Target: hydrogenase maturation nickel metallochaperone HypA, from Bacteria.

Target sequence: MHESAMMKNLVRQIDDVATREGAKSVVSISVWLGALSHFTPEHFVEHFREDAKGSLAEGAEVKFEVSNDTQDPKAQDAVLVAVEVSED
Starting binder: SDDDDDDPNRKKYFLFDPILDLEEEEFVSEELLRAYREVKRRFEELAKEYRRLRREGKKEAAAEAERQLYELFREAMRIERRAREELERAQ

Predicted starting complex, target first:
């Protein structure tokens, strides 16, 4: 269940940004996927949509940069790179 | 898609801190620590500039700034890789 714990931490990071900035909703997030992360973009979106239900991140578009380098320090991770919010 | 909504209430925040697996005191090389700090500084400055460019409606300049933010992200990972290698050799 590493994927579940990773996803919950990522959603918490998104919520923290949105709350700090006084946002009403999250429009998109940008995620860097490590080569060994155990996520495809499709798999990531499926988990994200489930975990984001009821949060400010619900309905956010997910944008990806995907690494092919297994030697990256973050090769086993998904990294939150950006959060776009709306004050409406 | 997100550009279609040209909404002044939309803001995009680029995050450097999720990249940090190494603490600064774990850097063996002062040169690499300085390089890492410089990349962080440039990332944070460019992230602010990105938001300004979007606020001013300069979409092409904002897109270029975003491209450069991803390049800085990759540079930070390259520096961290070298720092991890140096730390492993020192142990």
């Amino acid at each position: 269940m590493h994927e579940s714990a990773m996803m919950k931490n990522l959603v918490r990071q998104i919520d923290d940004v949105a709350t700090r900035e006084g946002a009403k909703s999250v429009v998109s997030i940008s995620v860097w996927l490590g080569a060994l992360s155990h996520f495809t973009p499709e798999h990531f979106v499926e988990h994200f949509r489930e975990d984001a239900k009821g949060s400010l991140a619900e309905g956010a578009e997910v944008k990806f940069e995907v690494s092919n380098d297994t030697q990256d320090p973050k090769a086993q991770d998904a990294v939150l790179v950006a959060v776009e919010v709306s004050e409406d | 898609s997100d550009d279609d909504d040209d909404d002044p209430n939309r803001k995009k925040y680029f995050l450097f801190d999720p990249i940090l697996d190494l603490e600064e005191e774990e850097f063996v090389s002062e040169e690499l620590l300085r390089a890492y700090r410089e990349v962080k500084r440039r990332f944070e400055e460019l992230a602010k500039e990105y938001r300004r460019l979007r606020r001013e409606g300069k979409k092409e300049a904002a897109a270029e700034a975003e491209r450069q933010l991803y390049e800085l992200f990759r540079e930070a990972m390259r520096i961290e890789r070298r720092a991890r290698e140096e730390l492993e050799r020192a142990q």

Every statement here about contacts or binding rests on computed structure models and predictions, not on laboratory measurement.

## Variant 1: positions 18, 65 and 70

Problem: The starting binder is the first current lead. Three mutations go in together: Pro18 to Gln in a loop, and Ala65 to Val and Tyr70 to Arg, both in helix 2. What happens to predicted binding when a ring at position 70 becomes a long cation?

Solution: The variant ranks worse in the predictions, so the starting binder remains the lead. Tyr70 packs on target Glu65 and Val81; Arg70 gives up both for a hydrogen bond to target Ser30. Gln18 gains a hydrogen bond to target Gln13, while position 65 touches nothing steadily before or after. The lost aromatic packing may be the cost, though the three mutations are not separated.

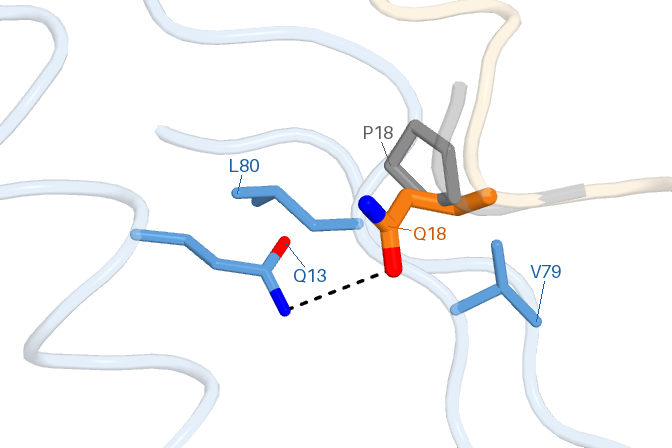
Close-up of Pro18 to Gln, with the old side chain gray, the new one orange, and target Gln13, Val79 and Leu80 blue. These views use one predicted model apiece and draw its polar contacts as dashes; the text goes by what most predictions agree on, which may be fewer bonds.

## Variant 2: positions 9, 14 and 17

Problem: Asn9 to Ala and Asp17 to Ala fall in loops, and Phe14 to Trp in strand 1. Two side chains shrink and one grows. Where does the balance fall?

Solution: A predicted gain, and this variant becomes the current lead. Ala9 loses the hydrogen bond to target Asp88 but keeps packing on it, and keeps its backbone-to-backbone hydrogen bond with target Glu87. Phe14 packs on target Ala82; Trp14 reaches Val81 as well. Position 17 has no steady target contact either way. The larger nonpolar surface of Trp may help, but the gain belongs to the set.

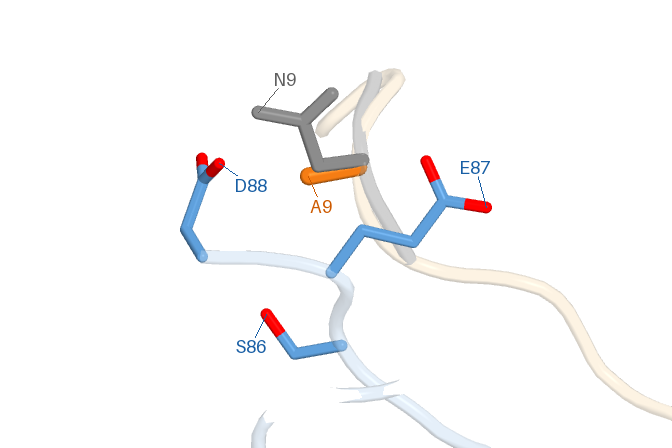
Close-up of Asn9 to Ala, with target Ser86, Glu87 and Asp88.

## Variant 3: position 10

Problem: Arg10 to Lys, in the loop before strand 1, is the only mutation. Does it matter which positive side chain sits here?

Solution: Predicted affinity is essentially unchanged, and the lead stays. In the current lead Arg10 packs on target Val27, and Lys10 does the same. Both are long and positively charged, which probably explains the near tie.

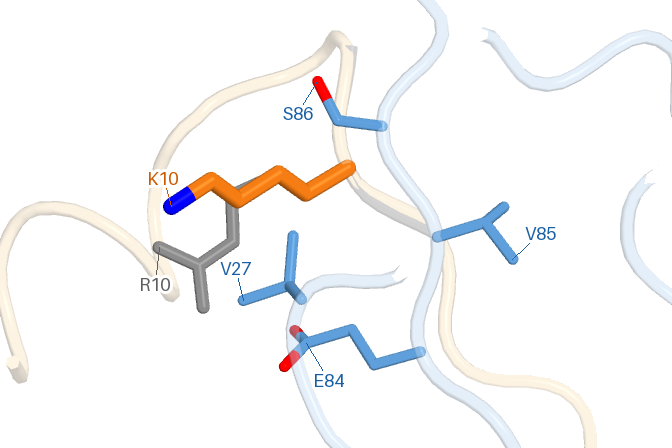
Close-up of Arg10 to Lys, with target Val27, Glu84, Val85 and Ser86.

## Variant 4: positions 12, 18 and 77

Problem: Lys12 to Val removes a charge from strand 1, while Pro18 to Arg in a loop and Met77 to Arg in helix 2 each add one. Can the interface absorb the exchange?

Solution: It is predicted to bind far more weakly, and the lead is kept. Met77 packs on target Trp32, Asp72, Pro73 and Lys74. Arg77 forms a salt bridge with Asp72 and still packs on Lys74, but loses Trp32 and Pro73. Val12 keeps target Glu84 and drops Ala82, and Arg18 comes close to target Arg20, a like charge. The likeliest weakness is a charged side chain replacing a nonpolar one beside Trp32, although the mutations arrive together.

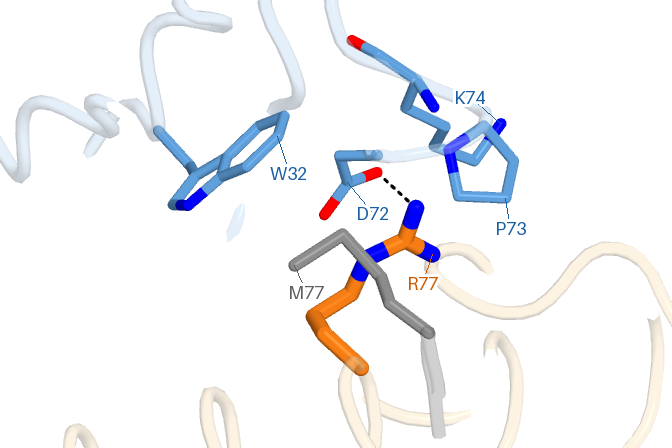
Close-up of Met77 to Arg, with target Trp32, Asp72, Pro73 and Lys74.

## Variant 5: position 80

Problem: Glu80 to Asp shortens an acid in helix 2 and keeps its charge. Is the missing length felt?

Solution: This variant ranks about level with the current lead, which stands. Glu80 only grazes target Pro73 and Lys74, and Asp80 only grazes Pro73. With so little contact to begin with, a small change is unsurprising.

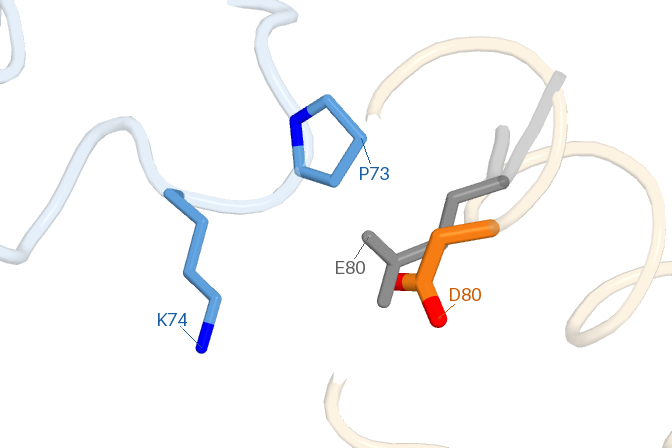
Close-up of Glu80 to Asp, with target Pro73 and Lys74.

## Variant 6: position 81

Problem: Arg81 to Pro puts a rigid, uncharged residue into helix 2. What does the interface make of it?

Solution: No real change is predicted, and the lead is retained. Arg81 hydrogen-bonds to the backbone of target Gln71 and packs on Gln71 and Pro73; Pro81 keeps only the packing on Pro73. Elsewhere, binder Tyr70 now packs on target Val81, and binder Glu80 forms a salt bridge with target Lys74. These gains may offset the loss. Proline often disturbs helices, so the result deserves caution.

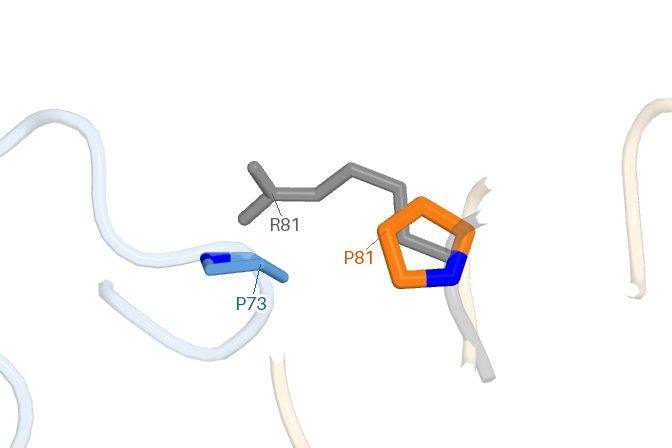
Close-up of Arg81 to Pro, the old binder laid onto the new pose, with target Pro73.

## Variant 7: positions 12, 16 and 18

Problem: Lys12 to Val is in strand 1, with Phe16 to Trp and Pro18 to Gly in the loop after it. How does this set compare?

Solution: Predicted affinity is about the same, so the lead does not change. Val12 leaves target Lys63, a like charge, and still packs on target Glu84, but loses Ala82. Position 16 has no steady target contact in either form. Gly18 gains a hydrogen bond from its backbone to target Lys74. Small gains and losses elsewhere seem to cancel, which suggests that Val12 is tolerable.

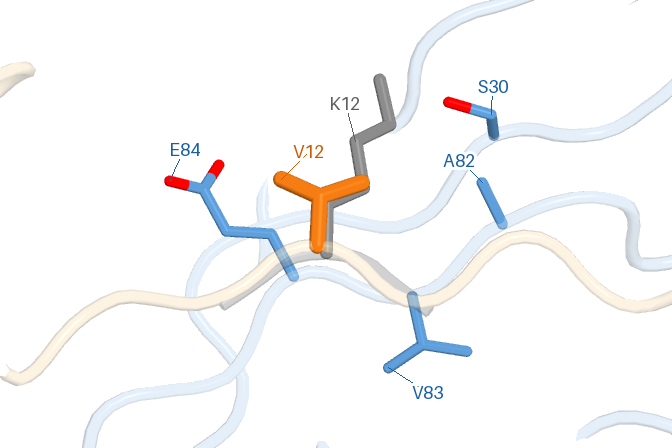
Close-up of Lys12 to Val, with target Ser30, Ala82, Val83 and Glu84.

## Variant 8: position 77

Problem: Met77 to Glu stands alone, placing an acid in helix 2. Can a negative charge work here?

Solution: It is expected to hurt badly, and the lead holds. Met77 packs on target Trp32, Asp72, Pro73 and Lys74; for Glu77 the model settles on no reliable placement, so no new contacts can be read. The probable reason is that a charged acid is a poor substitute for nonpolar packing on Trp32, and target Asp72 is also negative.

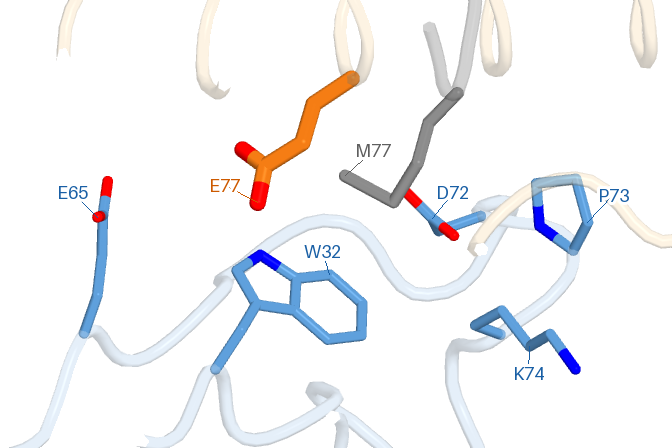
Close-up of Met77 to Glu, with target Trp32, Glu65, Asp72, Pro73 and Lys74.

## Variant 9: positions 12, 15 and 73

Problem: Lys12 to Leu and Leu15 to Met are in strand 1, and Phe73 to Arg is in helix 2. Does the interface survive all three?

Solution: A large predicted loss; the lead is untouched. Leu15 packs on target Val17, Leu80 and Val81 and pairs with Val81 through a backbone-to-backbone hydrogen bond. Phe73 packs on target Trp32, Val79 and Val81. The new pose is too uncertain to show what replaces these contacts. Putting a charge in place of Phe73 among nonpolar residues is a plausible culprit, but nothing here isolates it.

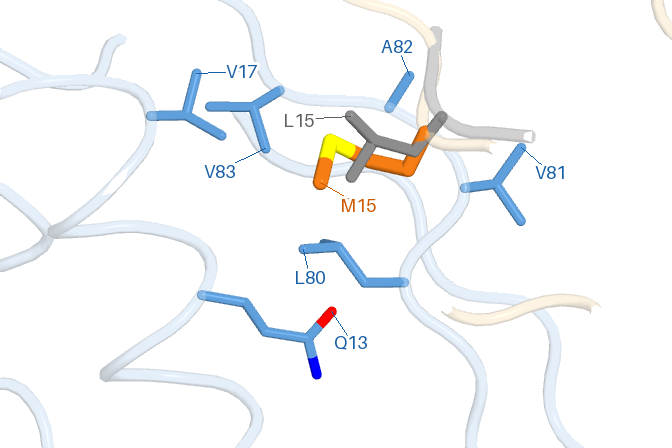
Close-up of Leu15 to Met, with target Gln13, Val17, Leu80, Val81, Ala82 and Val83.

## Variant 10: positions 9, 18 and 81

Problem: Ala9 to Asp and Pro18 to Lys change loops, and Arg81 to Glu reverses a charge in helix 2. What is the net effect?

Solution: Nearly none is predicted, and the lead continues. Asp9 keeps the backbone-to-backbone hydrogen bond with target Glu87 and the packing on target Asp88, despite the like charge. Lys18 packs on target Gln13. Glu81 keeps Pro73 but loses Gln71, while binder Glu80 gains a salt bridge with target Lys74. The contacts shift without a clear winner.

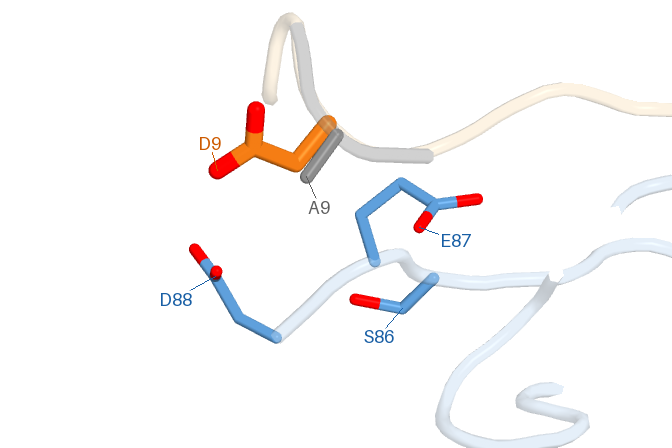
Close-up of Ala9 to Asp, with target Ser86, Glu87 and Asp88.

## Variant 11: position 70

Problem: Tyr70 to Trp, in helix 2, trades one aromatic for a larger one. Is there use for the extra size?

Solution: The variant is predicted to bind more tightly and becomes the current lead. Tyr70 packs on target Glu65; Trp70 packs on Glu65, Trp32 and Val81. Met77 loses its contact with target Pro73. As the sole mutation, Trp70 earns the credit, probably through its broader aromatic surface.

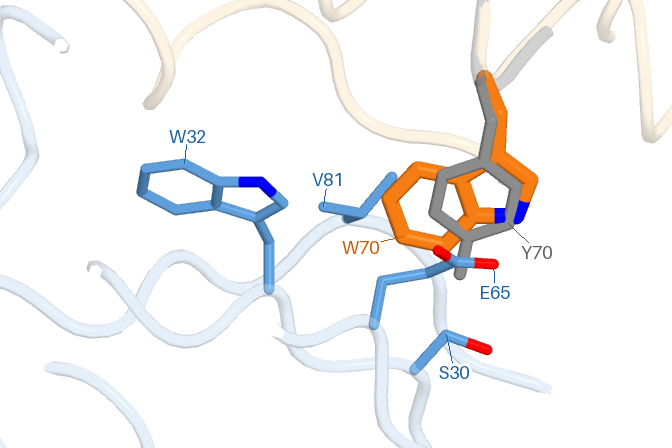
Close-up of Tyr70 to Trp, with target Ser30, Trp32, Glu65 and Val81.

## Variant 12: positions 7, 11 and 13

Problem: Asp7 to Thr and Lys11 to Val are in the leading loop, and Tyr13 to Ser is in strand 1. Can the smaller side chains hold this edge?

Solution: This one ranks worse in the predictions, leaving the lead in place. Tyr13 packs on target Val17, Glu21 and Val85; Ser13 loses that packing but keeps its hydrogen bonds to Glu21 and, backbone to backbone, Val83. Val11 keeps the backbone pairing with target Val85 but not the salt bridge with Glu87. Thr7 moves out of like-charge contact with target Asp88. The missing Tyr ring is a reasonable suspect, not a proven one.

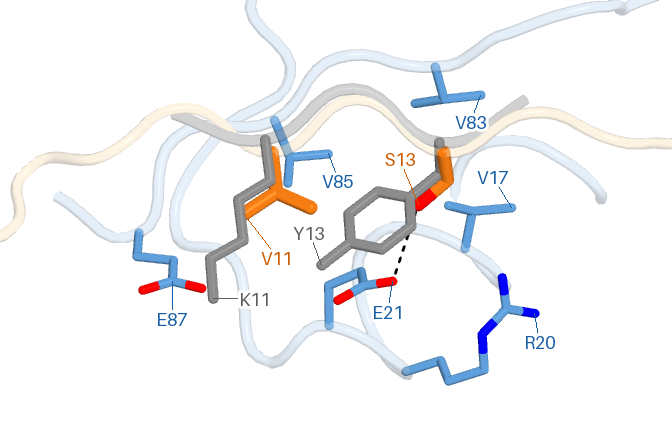
Close-up of Tyr13 to Ser and Lys11 to Val, with target Val17, Arg20, Glu21, Val83, Val85 and Glu87.

## Variant 13: positions 18, 77 and 81

Problem: Pro18 to Met is in a loop, with Met77 to Phe and Arg81 to Asn in helix 2. Does a ring suit position 77?

Solution: Predicted affinity is much lower, and the lead remains. Phe77 still packs on target Trp32, exchanging Asp72 for Lys74. Asn81 loses the salt bridge with target Asp69 and the packing on Gln71, keeping Pro73. Met18 packs on target Gln13. Binder Phe73 also loses target Val79, and binder Asp21 its salt bridge with Lys74. These contacts do not clearly explain so large a drop.

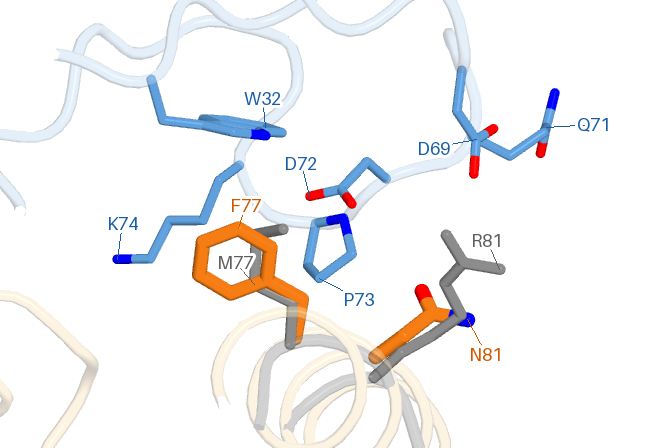
Close-up of Met77 to Phe and Arg81 to Asn, with target Trp32, Asp69, Gln71, Asp72, Pro73 and Lys74.

## Variant 14: positions 11, 20 and 77

Problem: Lys11 to Pro and Leu20 to Glu alter loops, and Met77 to Leu alters helix 2. What does this combination do?

Solution: It ranks better and takes over as the current lead. Pro11 gives up the salt bridge with target Glu87, yet packs on Val85 and Glu87 and keeps the backbone-to-backbone hydrogen bond with Val85. Leu77 stays nonpolar and holds target Trp32, trading Asp72 for Lys74. Position 20 merely grazes Lys74 throughout. The added packing by Pro11 may contribute, but the three mutations share the credit.

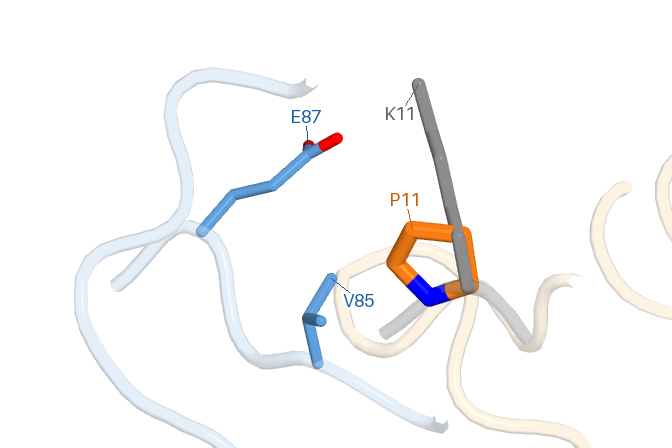
Close-up of Lys11 to Pro, with target Val85 and Glu87.

## Variant 15: position 48

Problem: Lys48 to Glu reverses a charge in helix 1. Does the target notice?

Solution: Apparently not: predicted affinity is about equal, and the lead stays. Neither side chain makes a steady target contact, which fits the flat result.

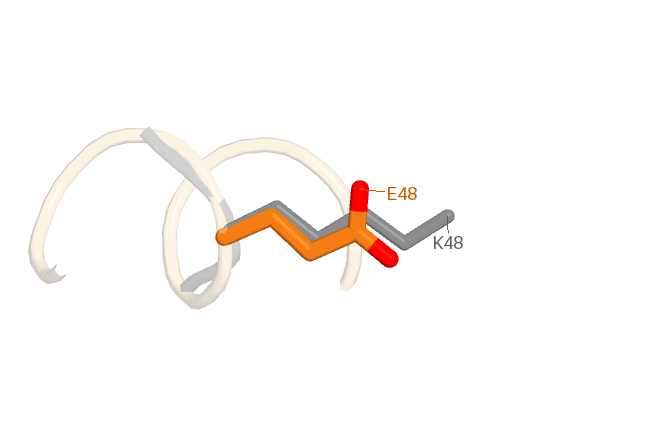
Close-up of Lys48 to Glu, with no target residue near enough to be drawn.

## Variant 16: positions 10, 54 and 77

Problem: Arg10 to Lys is in a loop, Arg54 to Glu in helix 1 and Leu77 to Ile in helix 2. How much do these changes matter together?

Solution: A large predicted loss, so the lead is not replaced. Arg10 and Arg54 each form a salt bridge with target Glu84. Lys10 still packs on Val27 and Glu84 but loses Ser86 and the salt bridge; Glu54 has no steady target contact. Ile77 keeps target Trp32 and swaps Lys74 for Asp72. Losing positive charge near Glu84 may weaken the interface, but the mutations cannot be told apart.

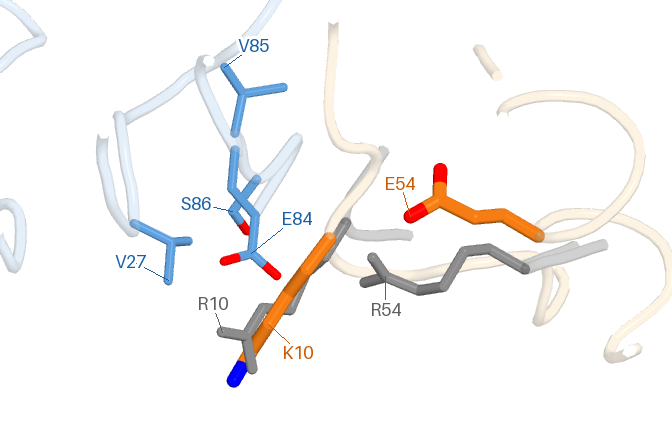
Close-up of Arg10 to Lys and Arg54 to Glu, with target Val27, Glu84, Val85 and Ser86.

## The overall best

The best design is the lead set by Variant 14, carrying Ala9, Pro11, Trp14, Ala17, Glu20, Trp70 and Leu77. It ranks far better than the starting binder, and its modelled interface is confident.

Final binder: SDDDDDDPARPKYWLFAPIEDLEEEEFVSEELLRAYREVKRRFEELAKEYRRLRREGKKEAAAEAERQLWELFREALRIERRAREELERAQ

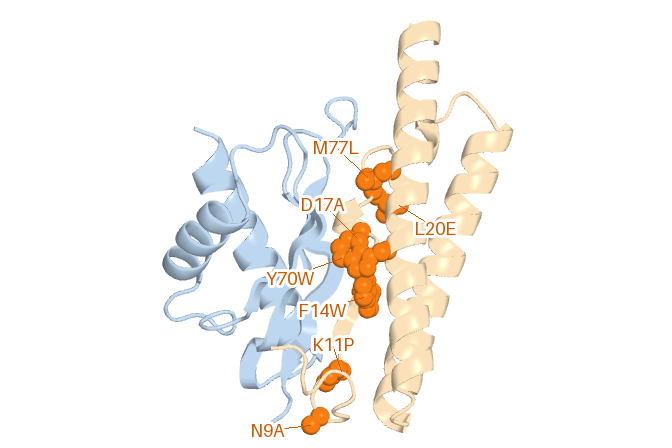
The whole final complex, with the target pale blue, the binder pale orange, and the side chains that differ from the start shown as orange spheres.

## What this target wants from a binder

The predictions favor a binder strand whose backbone pairs with the target edge from Val81 to Glu87, through positions 9, 11, 13 and 15. Around it, Tyr13, Trp14 and Leu15 supply nonpolar and aromatic packing. Shrinking Tyr13 is suspect, though it was tested only in company.

On helix 2, position 70 wants a broad aromatic: Trp beats Tyr on its own. Position 77 wants a nonpolar side chain, and Leu sits in the best design. Glu alone is strongly disfavored there, and Arg, Phe and Ile all appear in much weaker combinations, so being nonpolar is not a guarantee. Phe73 also belongs to this nonpolar patch around target Trp32, and a charge there looks risky.

Positive side chains suit the acidic spots: Arg74 meets target Glu65, and Arg10 and Arg54 meet Glu84. Lys10 is tolerated alone, while reversing the charge at 54 remains doubtful. Positions 48 and 80 accept the single changes tried, and position 81 accepts Pro alone. These are better places for variation than the nonpolar core.